An arginine, flanked on its helix by a tyrosine, a lysine and a methionine, marks this site on a helix-turn-helix transcriptional regulator from Lactococcus. A second helix and its adjoining loop add aspartates and small hydrophobic side chains. The binder is an antibody Fv. All structures and binding effects described here are predicted by computation, and none has been measured.

The target sequence is: MLETHKSRKVNTTYSGMWNKIEKIMQEKNISTYRLSKMTGISKQYFSQMKLKQTENPSFETVCKIADALDVDINVFREK

The starting design is: VH: EVQLVQSGAEVKKPGESLKISCQAFGYTSTIYFDEWIRQMPGQGLEWIGLIAPDDNYINYNENFKGQATLSADKSSSTAYLQWSSLKASDTAMYFCARSDVSRGYRAPLDYWGQGTMVTVSS VL: DVVMTQTPLSLPVTPGEPASISCTSGQSLLLSSGNTYLHWYLQKPGQSPKLLIYKVSNRASGVPDRFSGSGSGTDFTLKISRVEAEDVGVYFCSQRVGSPMTFGQGTKLEIK

Computed backbone of the complex, before any changes:
């Protein structure tokens, strides 16, 4: 019988990931424009991510960014 | 029909430099990488690097950094590979190719040029 | 660099018979997005390479359905259900997950 009072889902949060993104972008010489083109995510979205760092981005968004920056998504995990 | 046309074969001496071109015709995507690959005689393929002509973003294979220089002229849809101080071991067929980033990142090499044979000998 | 290993390196085939080429990567090619950027190219004699299969199993435009790709993780296979004379050439697998992009050594398919 599954435990009925809560799911055993692992809730992964990527809040605050913009600081890590910016650092990786600087290290790899990737502009926000370039990241936008590589991910298909608008530059406006990255601006909002920077301003609203407490919000948890969707898993799909995190994957697109991680793949474009050539890093494992776990580098973006909030502890 | 998409076609990548490369400059003609070259015979070089050790120590000389190389500059080969790759011009695209019929290509419609605006978000792409121009990429370079070489094939030494009787051997496999080595990726040299890529350039995005819209912002000049460049990514080199570390093994060729300092030897290869990539550039592009977006207005003429032409990419260039420069190679400094050639050695006999740089004798190879040099290919340009193009990947369409708008179809997703890490796209395959959709279109290839005909190749430019570069022979480096004394 | 991610090492890509192909077997066999030489593949003589009688026309009409099936052919199978194996490609093994030194690390998993499955990205966190669920995508696997494993591609196959064919270099016919005297020609430049051309895209054959992308993302494991998707045929490029104009590629006959006798070509199929499969696999996951580190192990991938290209199959030709019935080899034709026009299929001769060198087949390369390639990964676009790690930098630099790397290719297998190539499999030379020949008609016996």

Numbering is sequential along each chain. Binder residues are labelled heavy or light, and all others belong to the target. Initially, heavy CDR-H2 lies against Y33 and R34, while light CDR-L1 meets D67 and I73. Each variant is compared with the parent sequence, the highest-ranking design up to that point.

Heavy D55R with heavy R106L ranks far lower, and no reliable pose emerges. In the parent sequence, heavy D55 forms a salt bridge with R34, and heavy R106 in CDR-H3 forms one with D70. Placing like charge beside R34 and removing the partner of D70 could each contribute.

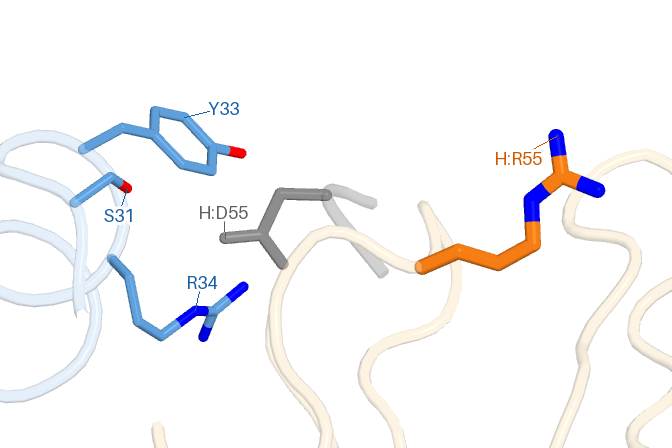
Heavy D55R, overlaid on the earlier pose near target Y33 and R34, with the old side chain gray, the new one orange and the target blue. In every panel, a dashed line is a polar contact in that particular model; the discussion ignores those that don't recur across predictions.

Heavy D55Y and light L31D together rank lower. The tyrosine cannot pair electrostatically with R34, and an acid replaces the leucine that rested against D67. Repulsion there is plausible, but the placement is too uncertain to show it.

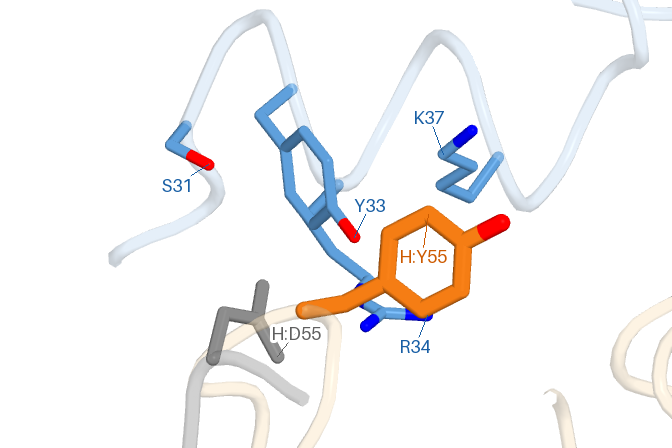
Heavy D55Y, overlaid on the earlier pose near target Y33, R34 and K37.

Combining light S33N with light S99Q also ranks lower, without a dependable pose. Light S33 had hydrogen-bonded to D67, while light S99 in CDR-L3 only grazed D70. Both replacements remain polar but are larger, so crowding is a possible cause.

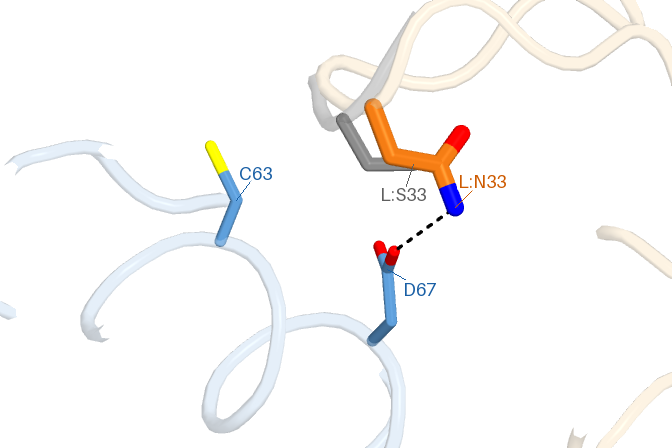
Light S33N beside target C63 and D67.

The variant carrying heavy D55T and light S99A ranks far lower and cannot be placed with confidence. Threonine removes the charge facing R34, and alanine removes a hydroxyl near D70. Their effects cannot be separated.

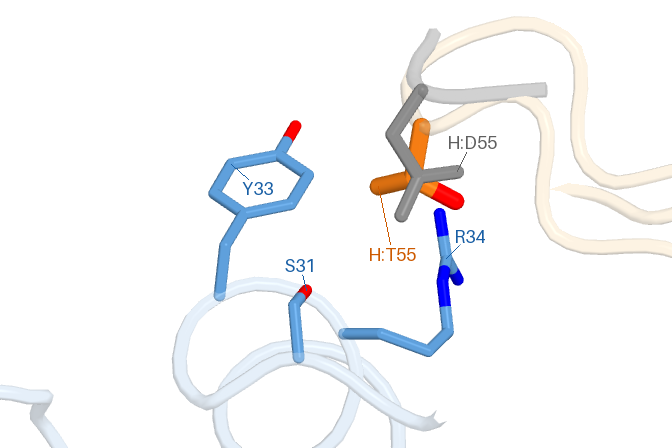
Heavy D55T, overlaid on the earlier pose near target S31, Y33 and R34.

Heavy D55E plus heavy V101E ranks far lower, again with an uncertain pose. Position 55 keeps its charge but lengthens, while a CDR-H3 valine at the edge of K37 and M38 becomes acidic. Negative charge alone apparently does not ensure a fit against this basic helix.

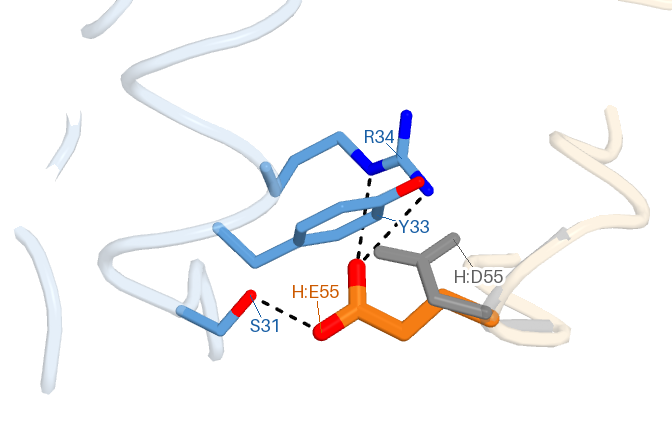
Heavy D55E beside target S31, Y33 and R34.

Light S33A ranks higher and becomes the parent sequence. The serine hydroxyl is gone, but the alanine hydrogen-bonds to D67 through its backbone and lies against C63. Neighbouring light S32 leaves I73 for C63 and adds its own backbone bond to D67. A small side chain seems to let the loop's main chain engage the aspartate.

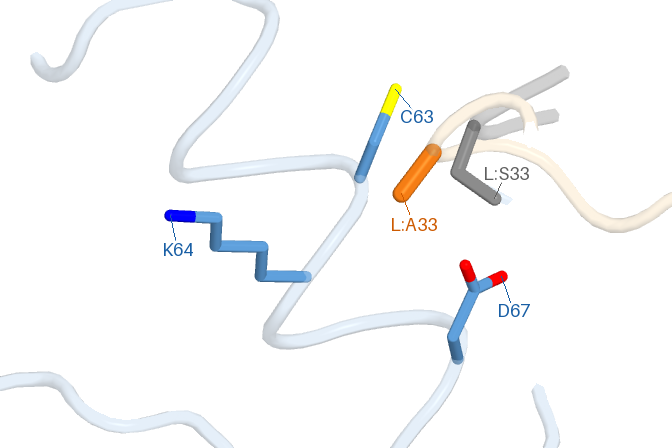
Light S33A with target C63, K64 and D67.

Pairing heavy Y57K with light S32N ranks far lower. The asparagine largely preserves the serine's contacts, whereas the lysine reaches only N29, abandoning the tyrosine's packing against I30 and R34. Heavy D54 also loses its hydrogen bond to Y33. This suggests a disturbed CDR-H2, perhaps from positive charge near R34.

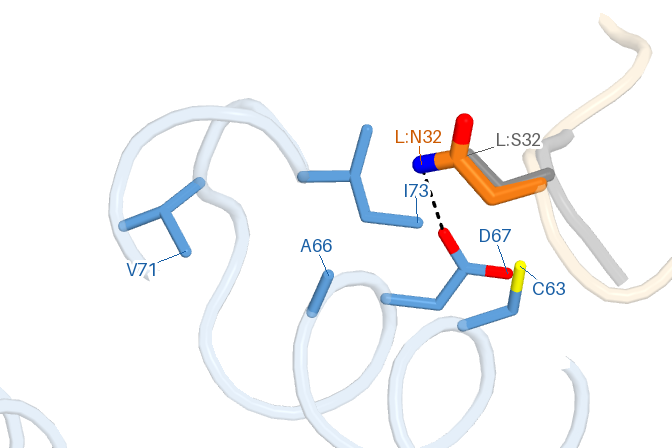
Light S32N among target C63, A66, D67 and I73.

Heavy A52S with heavy R106S ranks far lower, leaving the pose unresolved. A CDR-H2 alanine bordering R34 turns polar, and serine is probably too short to replace the hydrogen bond from heavy R106 to the backbone of D67.

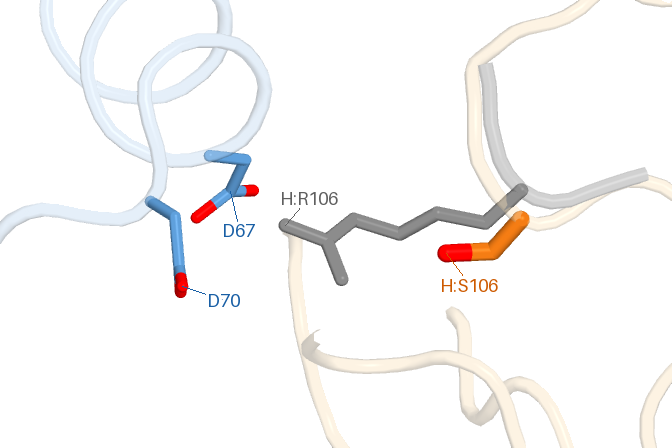
Heavy R106S, overlaid on the earlier pose near target D67 and D70.

With heavy I58E and light S32Y, the design ranks higher, and both are retained. Heavy position 58 has no persistent target contact before or after. The tyrosine keeps the backbone bond to D67, spreads across C63, A66, D67 and I73, and hydrogen-bonds to the backbone of I73. A ring with a polar tip suits this partly hydrophobic surface and is the likelier contributor, though it is not tested alone.

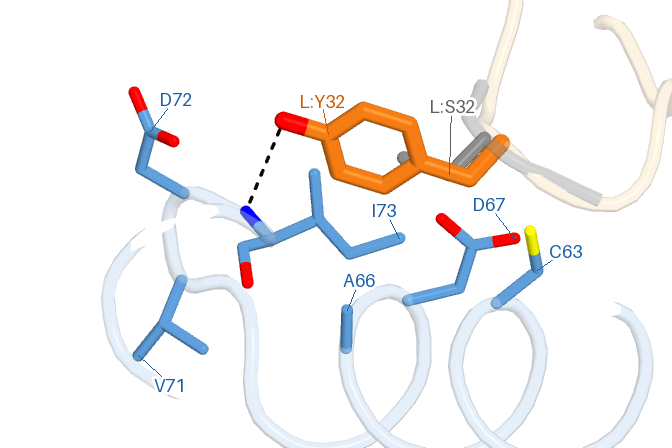
Light S32Y among target C63, A66, D67 and I73.

Heavy Y105E on its own ranks lower. This CDR-H3 tyrosine had packed against M38 and A68 and hydrogen-bonded to the backbone at D67 and A68. Glutamate merely brushes M38, so those lost contacts probably account for the decline in this background.

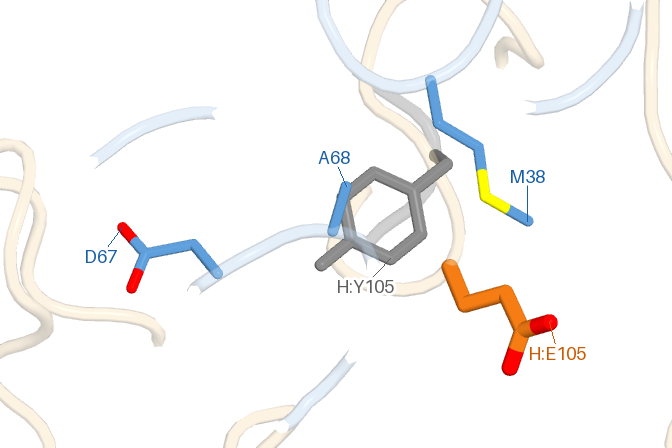
Heavy Y105E with target M38, D67 and A68.

Heavy A107H together with light P100R ranks higher, and the pair is carried forward. Neither position, in CDR-H3 and CDR-L3 respectively, touches the target consistently before or after mutation. The contacts do not explain the gain.

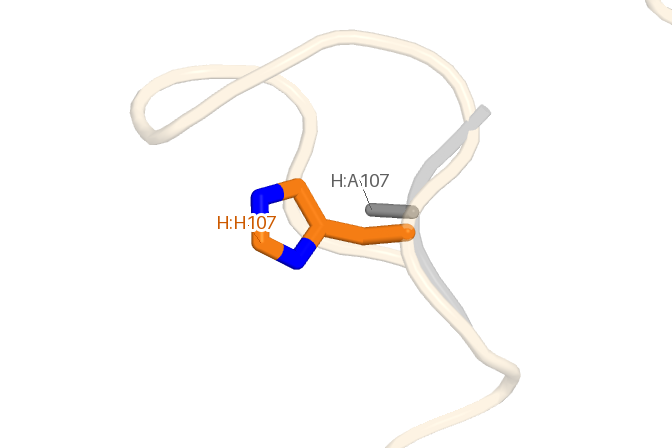
Heavy A107H, with no target residue close enough to draw.

Heavy Y57N combined with heavy Y105E ranks higher and gives the new parent sequence. Heavy Y57 had rested on R34 and M38; the asparagine hydrogen-bonds to R34 and to the backbone of N29 and S31, and packs against I30. Heavy F33 and heavy L50 close in on R34, while heavy D54 and heavy D55 lose their salt bridges to it. The glutamate again gives up packing on M38 and A68. Since it ranked lower alone, the new polar network plausibly drives the gain, although the background has also changed.

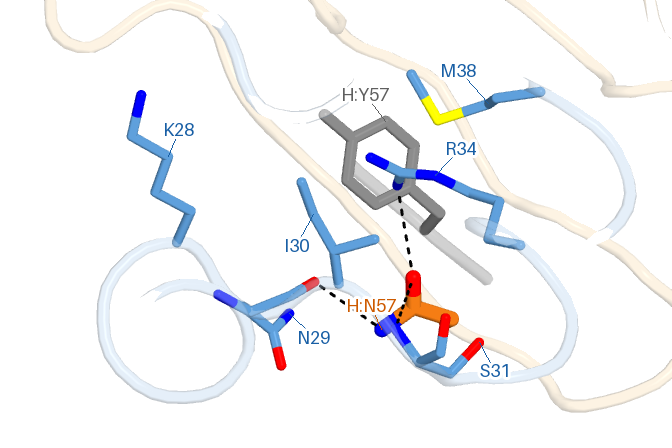
Heavy Y57N with target N29, I30, S31 and R34.

Heavy N59E and light A33W rank far lower as a pair, with no trustworthy pose. Heavy N59 in CDR-H2 had hydrogen-bonded to R34 and the backbone of K28, and glutamate has no side-chain donor to offer a carbonyl. Tryptophan may also crowd the spot where light A33 brings its backbone to D67.

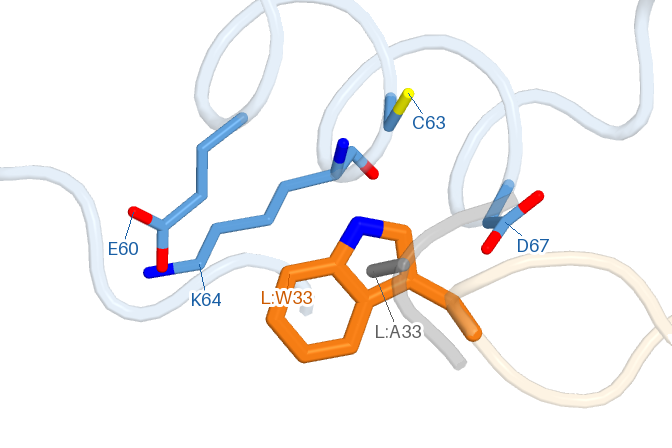
Light A33W near target E60, C63, K64 and D67.

Introducing heavy G104A with light G98T ranks far lower. The alanine in CDR-H3 stays peripheral to K37 and M38, while the threonine in CDR-L3 turns a glancing contact with D70 into packing. Heavy E105 gains a salt bridge to R34, but heavy N57 loses I30 and its bond to the S31 backbone, and heavy L50 leaves R34. The rearrangement may cost more than it adds.

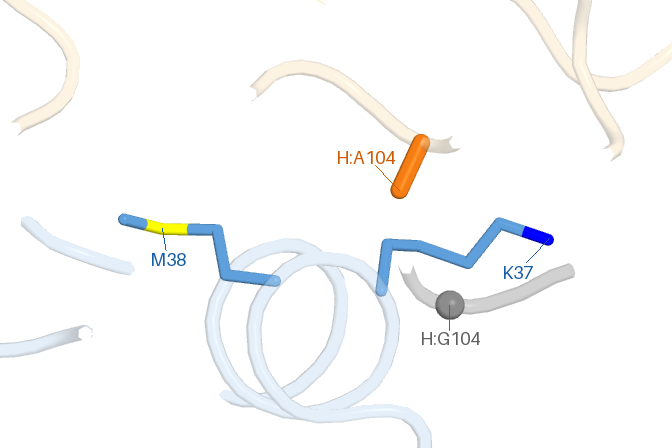
Heavy G104A near target K37 and M38, with the earlier binder overlaid on the new pose.

Heavy G104F ranks about level with the parent sequence and is not adopted. The glycine had skirted K37 through G40, and the phenylalanine makes no lasting contact. Glycine is therefore not essential here, but the ring finds nothing to pack against.

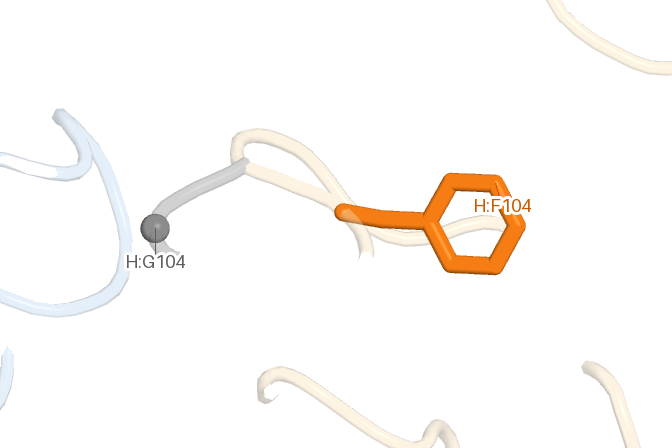
Heavy G104F, with the earlier binder overlaid on the new pose and no target residue close enough to draw.

Heavy D54N alongside light Y32W ranks far lower and yields no convincing pose. The first mutation neutralizes the aspartate that hydrogen-bonded to Y33. The second enlarges the ring lying over C63, A66 and I73 and removes its hydroxyl. Either could unsettle its end of the interface.

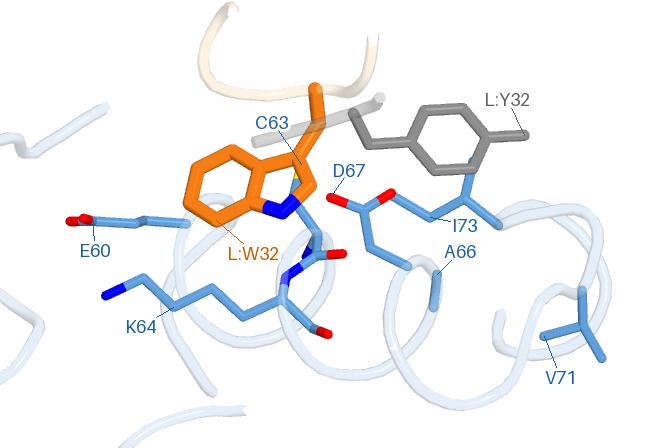
Light Y32W, overlaid on the earlier pose near target C63, A66, D67 and I73.

Heavy G104A, now with light L31F, ranks far lower. The alanine only grazes K37, and the phenylalanine lies against D67 as the leucine did. So little changes in the contacts that the drop remains unexplained.

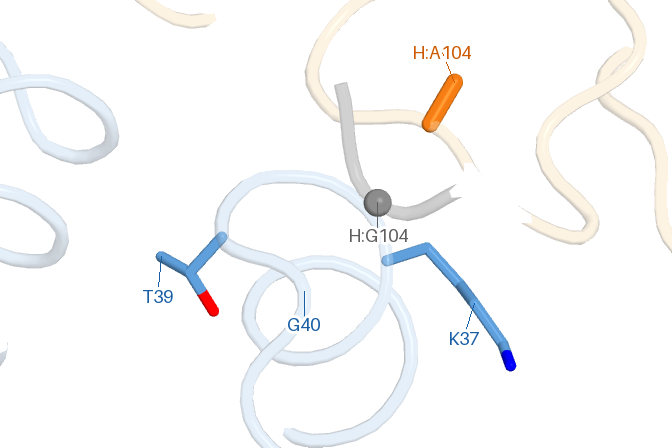
Heavy G104A near target K37, T39 and G40.

The combination of heavy N57P and light Y32H ranks far lower. Proline retains only a contact with N29, losing the asparagine's hydrogen bonds, and heavy L50 and heavy A52 withdraw from R34 and Y33 respectively. Histidine still engages D67 but loses A66 and the bond to the I73 backbone. Both patches appear to suffer.

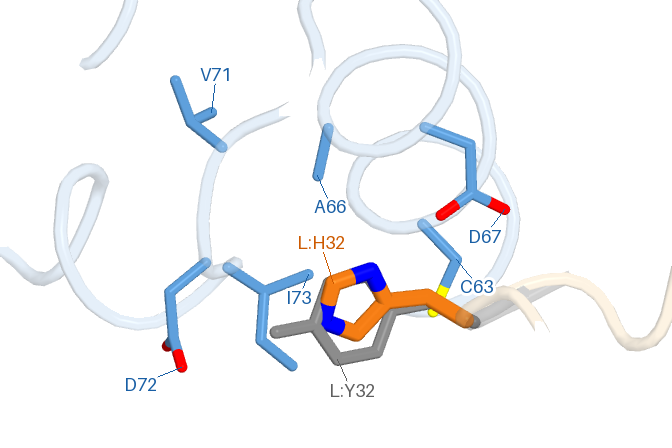
Light Y32H among target C63, D67, D72 and I73.

The best design overall carries heavy Y57N, I58E, Y105E and A107H with light S32Y, S33A and P100R. It ranks far higher than the starting design, and its interface is predicted with confidence.

Its sequence is: VH: EVQLVQSGAEVKKPGESLKISCQAFGYTSTIYFDEWIRQMPGQGLEWIGLIAPDDNNENYNENFKGQATLSADKSSSTAYLQWSSLKASDTAMYFCARSDVSRGERHPLDYWGQGTMVTVSS VL: DVVMTQTPLSLPVTPGEPASISCTSGQSLLLYAGNTYLHWYLQKPGQSPKLLIYKVSNRASGVPDRFSGSGSGTDFTLKISRVEAEDVGVYFCSQRVGSRMTFGQGTKLEIK

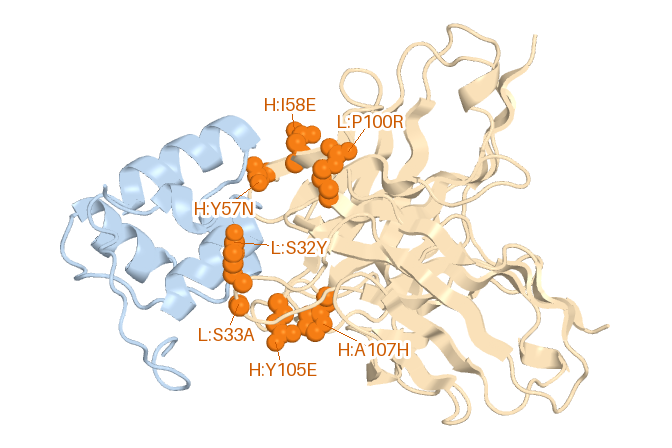
The final complex, with the target pale blue, the binder pale orange and side chains that differ from the start shown as orange spheres.

The predictions favor a binder that holds two patches. Around R34, they favor neutral hydrogen-bonding side chains, as in heavy N57, heavy N59 and light S99, supported by hydrophobic packing from heavy F33, L50 and A52. The asparagines also bond to the target backbone at K28, N29 and S31. Aspartates at heavy 54 and 55 meet Y33 and S31 without needing salt bridges to R34, and heavy I31 and V101 cover K37. Around D67, the predictions favor a small residue at light 33, backbone hydrogen bonds from CDR-L1, and a tyrosine at light 32 reaching across C63 and A66 to I73.

They disfavor positive charge in CDR-H2 near R34, proline at heavy 57, bulk at light 33, and replacement of heavy D54, D55, N59 or R106 or of light L31 or Y32. These cautions rest on paired mutations, so they are less certain for any single position.